Scientist: The target is an AA1-like domain-containing protein from Aspergillus: MKPTTIATLLATAATAAAAASPVVLPRASGPFQLSDISAQVSTTTNTGSMYLIVVDTNEHDIATGCNVTWTPTPGLTPGTVVPCDYAAYALSFPDGLYADIADIYLVIETTAENILSESANITLDAAASDSPWICGGVEEGVGETKCEYDGFVDVVVGSGV

The starting design is a 63-residue minibinder: DERERRRERRLARLLRIAERLEEVFNQAEQRGLLSPPQRDFRRRLYRRFRERGVDAAELRRAA

Predicted complex (target, then binder):
């Protein structure tokens, strides 16, 4: 046993100073992949429903269905949060959700502490040129509106910080 | 018939969605990441597509 101890009293100040820096690297984030997006409203029964599937490509392709039901009048209050089937994911509608489903602004966010903080948004606007949000492509009864998204869509994911 | 053509287009879209989701589930299963809640969701999804005329389980076997 050779106690050759040169006490290396390295100043740890440089390490502590480096730890104070915020994260400056750009985050490589995969998208949320949305599919099976549909919505329908009946003004006769004052009922609305919306469904989509969210795949989070940043969380080992976790997949969840999201189902929203509301009364078109008076509507879903702007900013109301609706949990998906897997409640770590939730939807919100910053502009509210009413009878006119041809124009929906939708936010998808993670809400659980044990997964990445993620947020994404999409505008579903049937009036946009070549819009994949198609209303009236299936048979509608009196007072009914039915819209479906043509295929699936990747939406960019941002993070809270 | 216009009504029948719309139904055929809708079925084709649903088949594409089902194929993509089967790829997602198959990748997760091969990596050992298909949790019990994800398996339950996959079963509910198969039922949902079957009710609409799409047999997503056949896509899994074909892959």
């Amino acid at each position: 046993m050779k106690p050759t101890t040169i006490a290396t009293l390295l100043a740890t100040a440089a390490t502590a100073a480096a730890a104070a820096s915020p994260v400056v690297l750009p985050r490589a984030s995969g998208p949320f992949q949305l599919s099976d997006i549909s919505a329908q409203v009946s003004t006769t029964t004052n009922t609305g429903s919306m469904y989509l599937i969210v795949v989070d490509t940043n969380e080992h392709d976790i997949a969840t269905g999201c189902n929203v039901t509301w009364t078109p009048t008076p509507g879903l209050t702007p900013g109301t949060v609706v949990p998906c089937d897997y409640a770590a994911y939730a939807l919100s509608f910053p502009d509210g959700l009413y009878a006119d489903i041809a124009d929906i602004y939708l936010v998808i966010e993670t809400t659980a502490e044990n997964i990445l903080s993620e947020s994404a948004n999409i505008t579903l606007d049937a009036a946009a040129s070549d819009s994949p949000w198609i209303c009236g492509g299936v048979e509608e009864g009196v007072g009914e509106t039915k819209c479906e998204y043509d295929g699936f869509v990747d939406v960019v994911v941002g993070s809270g910080v | 018939d216009e009504r029948e053509r719309r139904r055929e287009r809708r079925l084709a879209r649903l088949l594409r969605i089902a194929e993509r989701l089967e790829e997602v589930f198959n990748q997760a299963e091969q990596r050992g990441l298909l949790s019990p809640p994800q398996r339950d969701f996959r079963r509910r999804l198969y039922r949902r597509f079957r009710e609409r005329g799409v047999d997503a389980a056949e896509l899994r076997r074909a892959a």

Where do they meet?

Colleague: Two binder helices lie across the target's strands and adjoining loops. Binder L21, V24 and F41 cover a largely nonpolar patch around target I53, V55 and A63, while binder arginines pair with acidic residues, including target D36, E148 and D150. All structures and outcomes here are computed predictions, not laboratory measurements.

Scientist: Each variant is compared with the parent, the best design so far. What does I17N/R44N do?

Colleague: It comes out behind in the prediction, with no reliable placement on the target. In the parent, I17 on helix 1 packs against target S35, D36 and G151, while R44 on helix 2 only grazes target D85. Losing isoleucine's nonpolar packing seems the likelier cost, though the edits aren't separated.

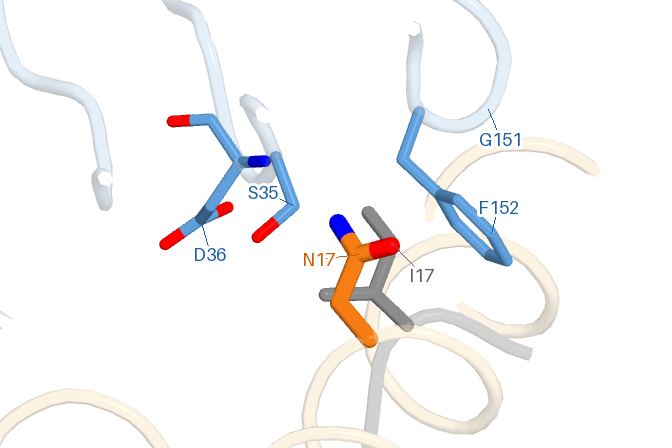
I17N beside target S35, D36, G151 and F152, with the old side chain gray, the new one orange and the target's residues blue. Here and below, any dashes link polar atoms that lie close in one sampled model; only those that persist from model to model count as bonds in the text.

Scientist: And V24A?

Colleague: This also falls behind, and its position is uncertain. V24, on helix 1, rests against target V55 and D61. Alanine's single methyl group probably can't fill that space.

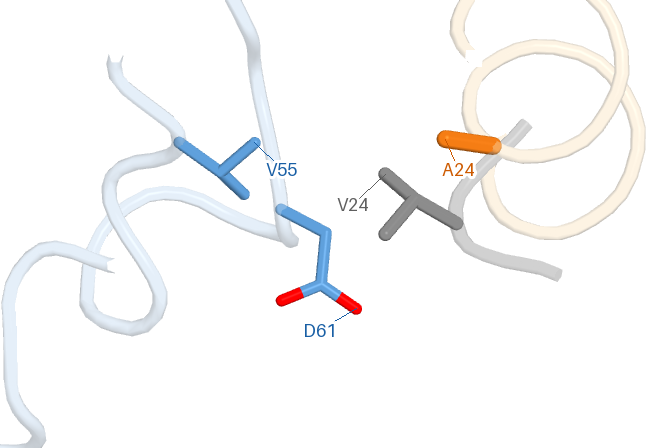
V24A with target V55 and D61.

Scientist: What about R10I/L21I, both on helix 1?

Colleague: The prediction puts it behind, without a dependable pose. Isoleucine can't keep R10's salt bridge to target E148. It also branches closer to the backbone than leucine, which may disturb L21's fit against target I53. Either could matter.

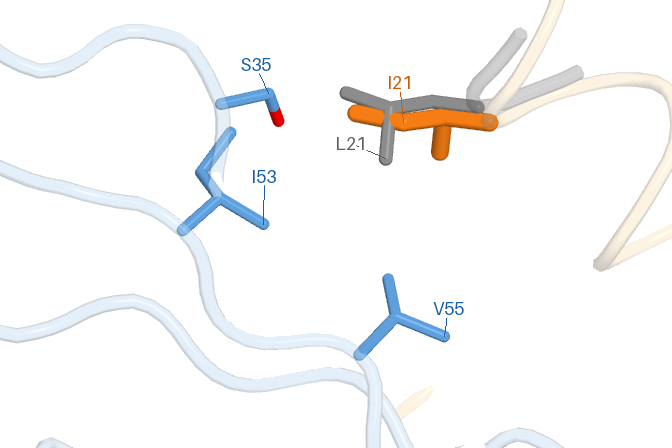
L21I near target S35, I53 and V55.

Scientist: How does F41T/R44Y fare on helix 2?

Colleague: It comes out behind, with no trustworthy arrangement. The F41 ring spans target I53, A63, T64 and G65, a surface too broad for threonine. That suggests a cause, although tyrosine at 44, near target D85, could contribute.

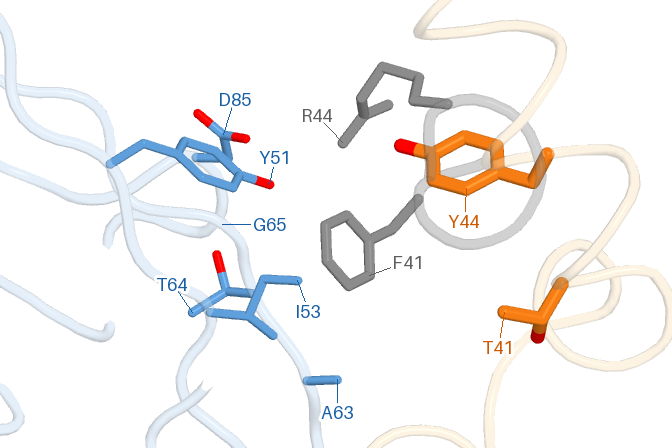
F41T/R44Y with target Y51, I53, A63, T64, G65 and D85.

Scientist: And R10K/R20I?

Colleague: Behind again, and not confidently docked. Lysine retains the charge that R10 offers target E148. Isoleucine, however, can't reproduce the hydrogen bond from R20, on helix 1, to target Q33, and may fall short of target F152. I suspect that edit more.

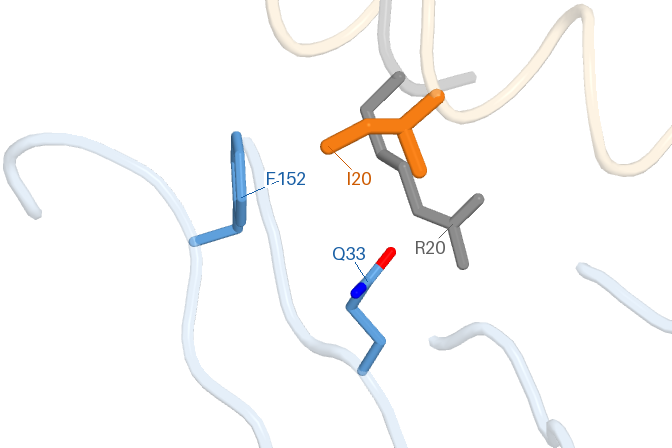
R20I beside target Q33 and F152.

Scientist: What happens with R6W?

Colleague: It comes out about level. Early in helix 1, arginine touches target G137, and tryptophan reaches V138 too. Other contacts shift, with binder R44 gaining a salt bridge to target D85 and binder F25 leaving target A63. The added bulk brings no net benefit, so the parent stays.

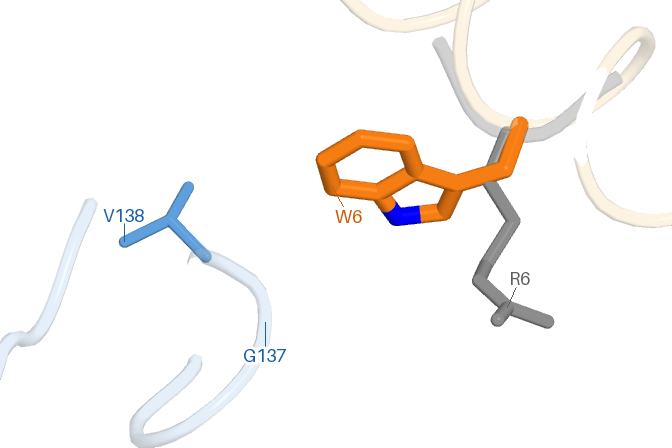
R6W with target G137 and V138.

Scientist: And R13L?

Colleague: This comes out far ahead in the prediction and becomes the parent. On helix 1, R13 forms salt bridges with target E148 and D150; leucine gives those up and packs against D150 and G151. Binder R16 and I17 now meet target F152, alongside the R44 and F25 shifts seen with R6W. Closer packing on this loop may help here, and exposed salt bridges are often worth little because water competes for the charges.

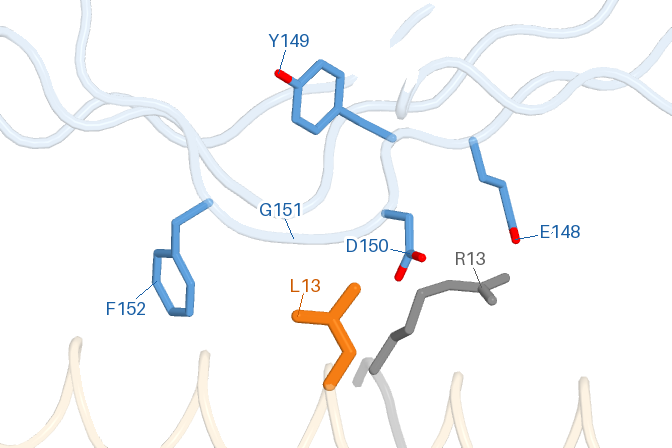
R13L beside target E148 through F152.

Scientist: What does Q38K do?

Colleague: It lands far behind, with no convincing pose. Q38, on helix 2, only brushes target I62 and A63 in this parent, which hardly explains so large a drop. In the starting design it hydrogen-bonds to the A63 backbone, so perhaps an amide suits this strand better than a charged tip.

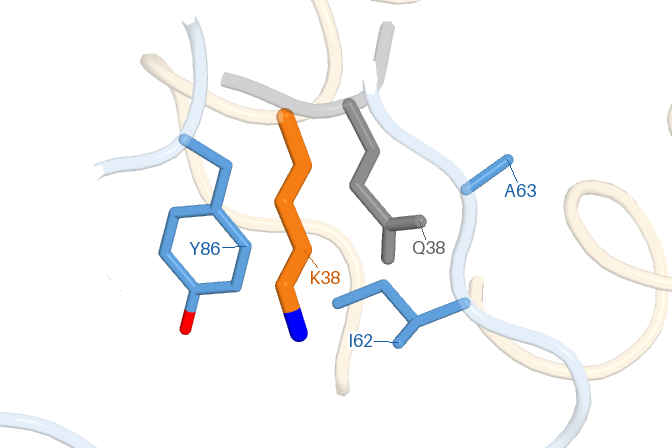
Q38K near target I62, A63 and Y86.

Scientist: How about P37Q/R44Q, both on helix 2?

Colleague: The pair comes out ahead and is carried forward. P37 has no consistent target contact, whereas glutamine grazes target Y86. Q44 gives up arginine's salt bridge and only skims target D85. These contacts don't explain the gain. Replacing proline might alter the start of the helix, but neither edit is tested alone.

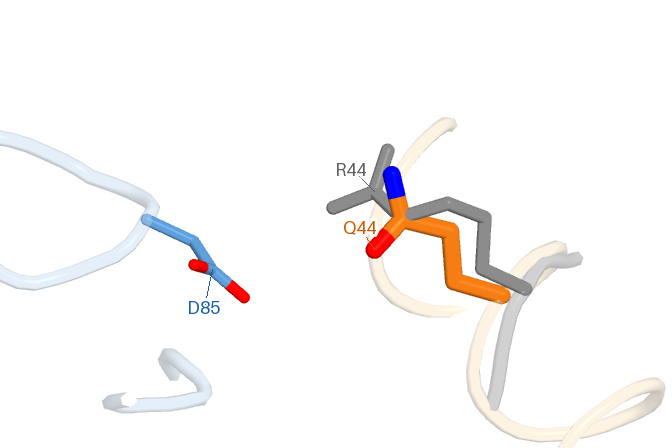
R44Q with target D85.

Scientist: And L21M/V24I?

Colleague: The prediction puts it ahead, making it the new parent. M21 keeps leucine's contact with target I53. V24 now touches only target D61, while the larger isoleucine also reaches V55. Binder L45 gains packing on I53 as well. Together, flexible methionine and an extra carbon at 24 plausibly fill the nonpolar patch better.

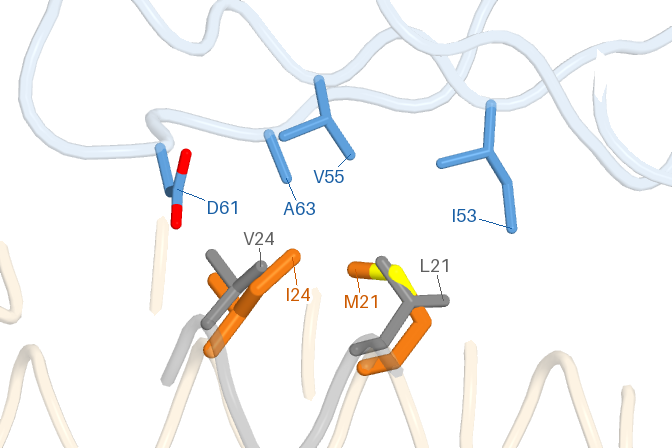
L21M/V24I with target I53, V55, D61 and A63.

Scientist: What comes of L33V/L45S?

Colleague: It falls far behind and can't be placed reliably. Binder L33, in the connecting loop, leans on target H60, and L45, on helix 2, covers target I53. Valine is shorter and serine is small and polar, so both contacts could suffer.

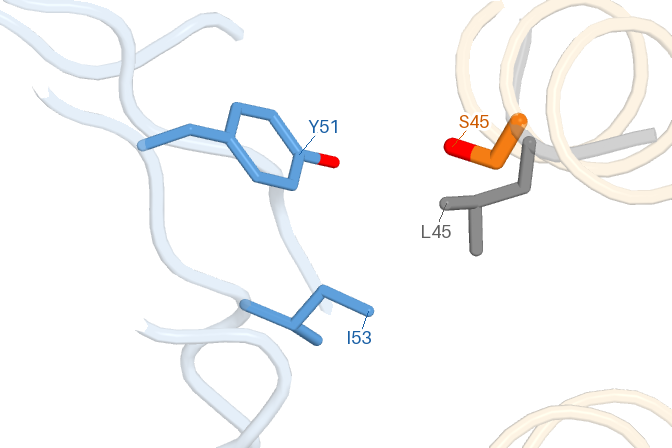
L45S near target Y51 and I53.

Scientist: What about L13R, restoring the original residue?

Colleague: It comes out roughly even, and the parent keeps leucine. Arginine regains its salt bridges to target E148 and D150, while its position's contact with G151 and binder R16's with F152 disappear. Leucine's earlier advantage apparently depends on the rest of the binder; here either set of contacts serves.

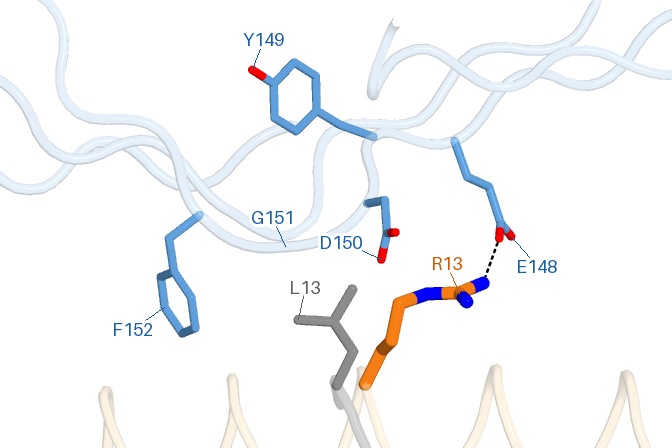
L13R beside target E148 through F152.

Scientist: And R20N/L33M?

Colleague: That variant ends up far behind, its pose uncertain. In this parent, R20 hydrogen-bonds to target Q33, forms a salt bridge with D61 and lies against F152. Asparagine is probably too short to span them, though methionine could also disturb the binder loop's contact with target H60.

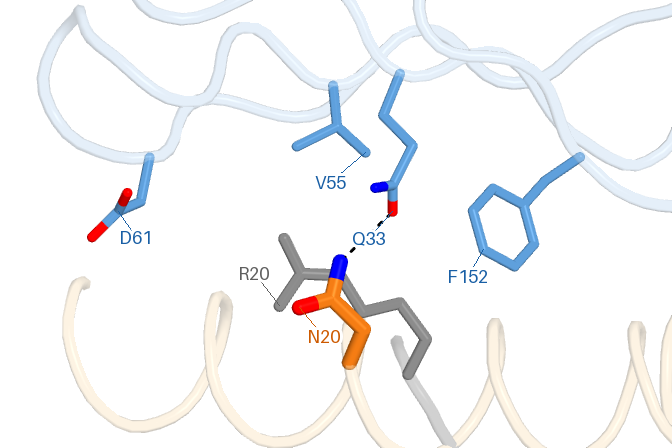
R20N with target Q33, V55, D61 and F152.

Scientist: How does R20F compare?

Colleague: About level in the prediction, so arginine stays. Phenylalanine loses the hydrogen bond and salt bridge but packs against target Q33 and F152. Its flat ring may stand in for arginine's flat guanidinium group, suggesting that charge is dispensable here.

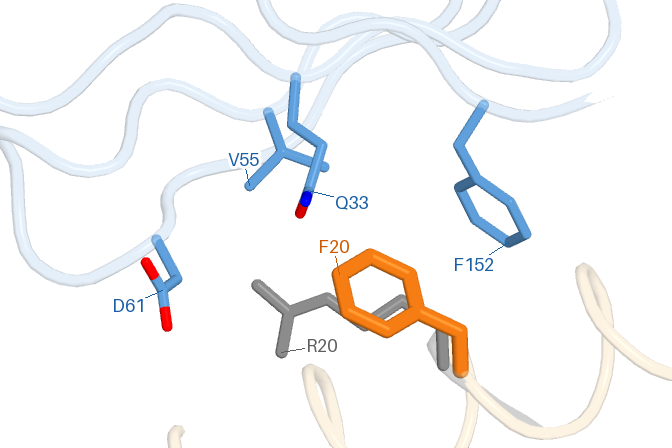
R20F with target Q33, V55, D61 and F152.

Scientist: What about I17F/R52M?

Colleague: It comes out far behind, lacking a credible placement. I17 fits against target S35, D36 and F152, where a ring may be too bulky. Methionine also removes the salt bridge from R52, on helix 2, to target D36. The two effects can't be separated.

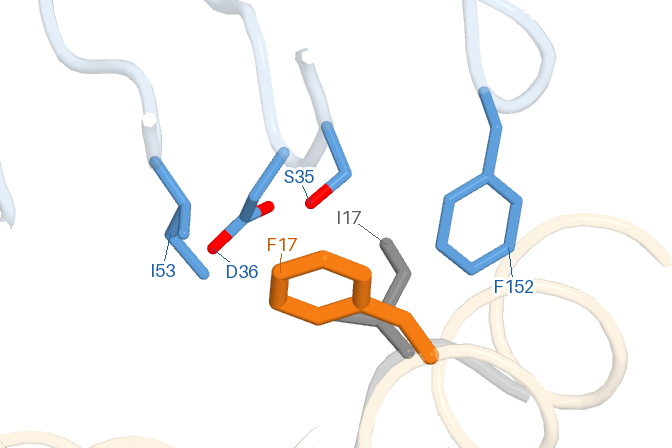
I17F near target S35, D36, I53 and F152.

Scientist: And R16F/R48M?

Colleague: The prediction leaves it far behind, with no settled pose. R16, on helix 1, lies against target F152. R48, on helix 2, packs on target Y51 and pairs with D36. Methionine could supply packing but no charge, a plausible cost, although the ring at 16 might also fit poorly.

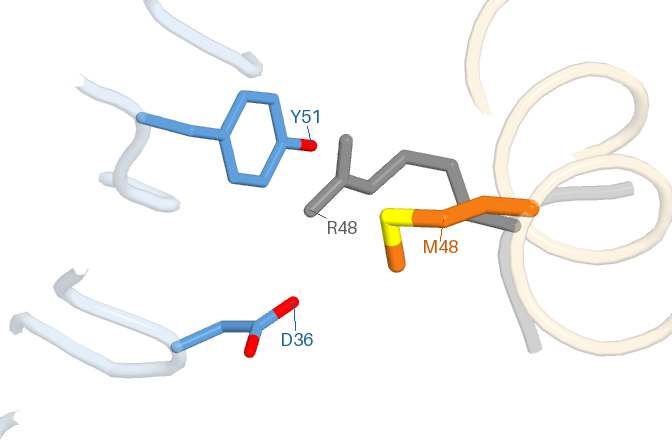
R48M beside target D36 and Y51.

Scientist: What does R20L do?

Colleague: It comes out far behind, and its docking is unreliable. Leucine can't make arginine's polar contacts with target Q33 and D61, and has no broad ring to lay against F152. Given phenylalanine's result, reach and flatness seem to matter more than being nonpolar.

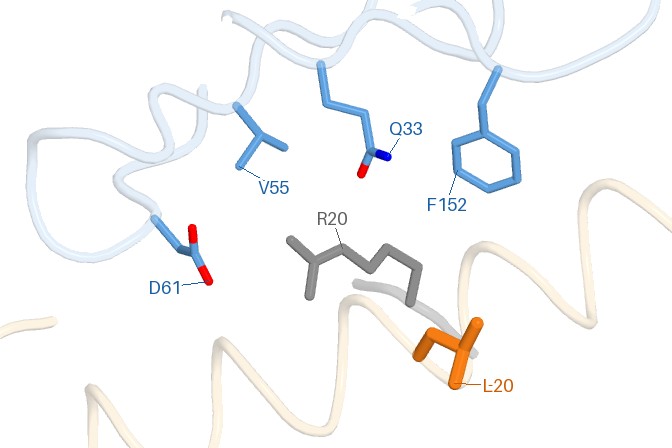
R20L with target Q33, V55, D61 and F152.

Scientist: And L13V/R52A?

Colleague: This one falls behind. Valine only grazes target D150 and G151, where leucine packs, and alanine loses the salt bridge to target D36 without making any lasting contact. Both shorter side chains pull away from the target, so either could be responsible.

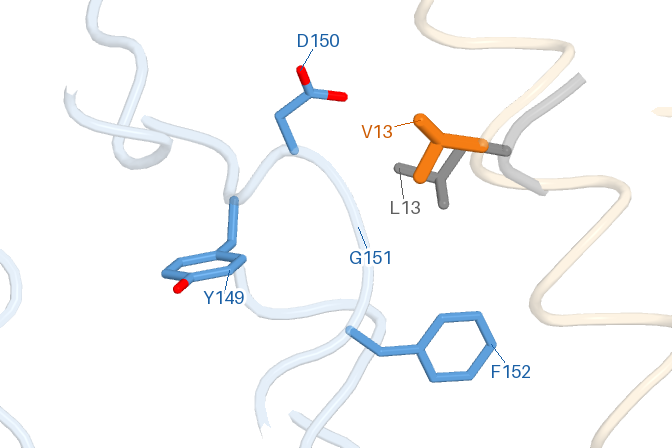
L13V near target Y149 through F152.

Scientist: How does R16Q/L45Y turn out?

Colleague: Far behind in the prediction. Yet Q16 still packs on target F152, and Y45 on target I53, so the contacts don't account for it. Tyrosine may crowd the patch, or the lost charge at 16 may matter.

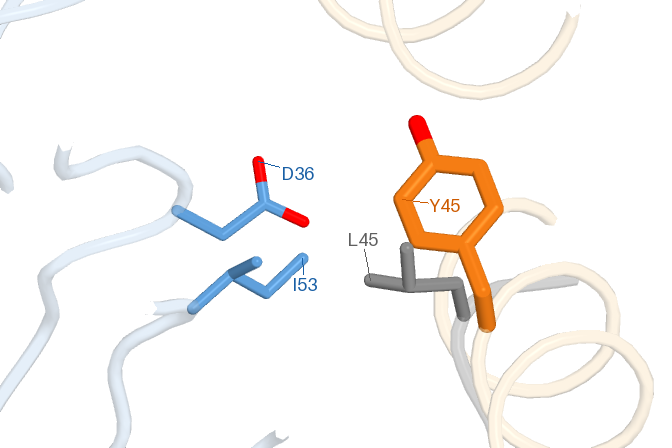
L45Y with target D36 and I53.

Scientist: Which design is best overall?

Colleague: The one carrying R13L/L21M/V24I/P37Q/R44Q. It comes out far ahead of the start in the prediction, with a confidently modelled interface: DERERRRERRLALLLRIAERMEEIFNQAEQRGLLSPQQRDFRRQLYRRFRERGVDAAELRRAA

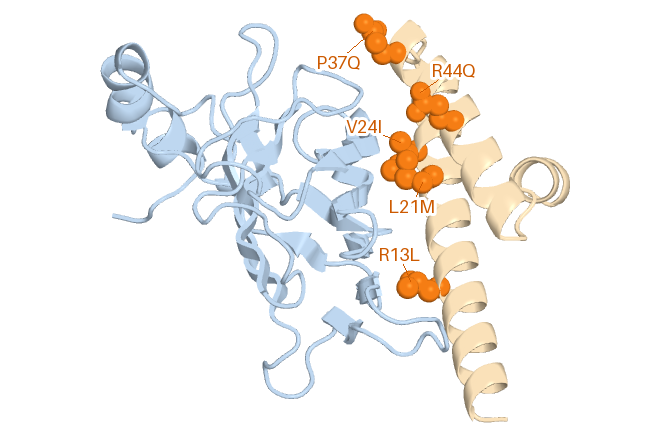
The final complex, with the target pale blue, the binder pale orange and side chains that differ from the start as orange spheres.

Scientist: So what does this target want from a binder?

Colleague: The predictions favor well-fitted nonpolar side chains over target I53, V55 and A63, supplied by binder M21, I24, F41 and L45, with I17 against target S35, D36 and F152. Binder position 20 needs something long or flat, arginine or phenylalanine, beside target Q33 and F152. At binder position 13, leucine is favored early, but arginine matches it later.

Around that center, the best design keeps R48 and R52 paired with target D36, R10 with target E148, L33 on target H60 and Q38 hydrogen-bonded to the target A63 backbone. Single edits argue against alanine at 24, leucine at 20 and lysine at 38. Paired edits caution, less firmly, against shrinking 41, placing small polar or aromatic residues at 17 or 45, and removing the positive charges facing target D36.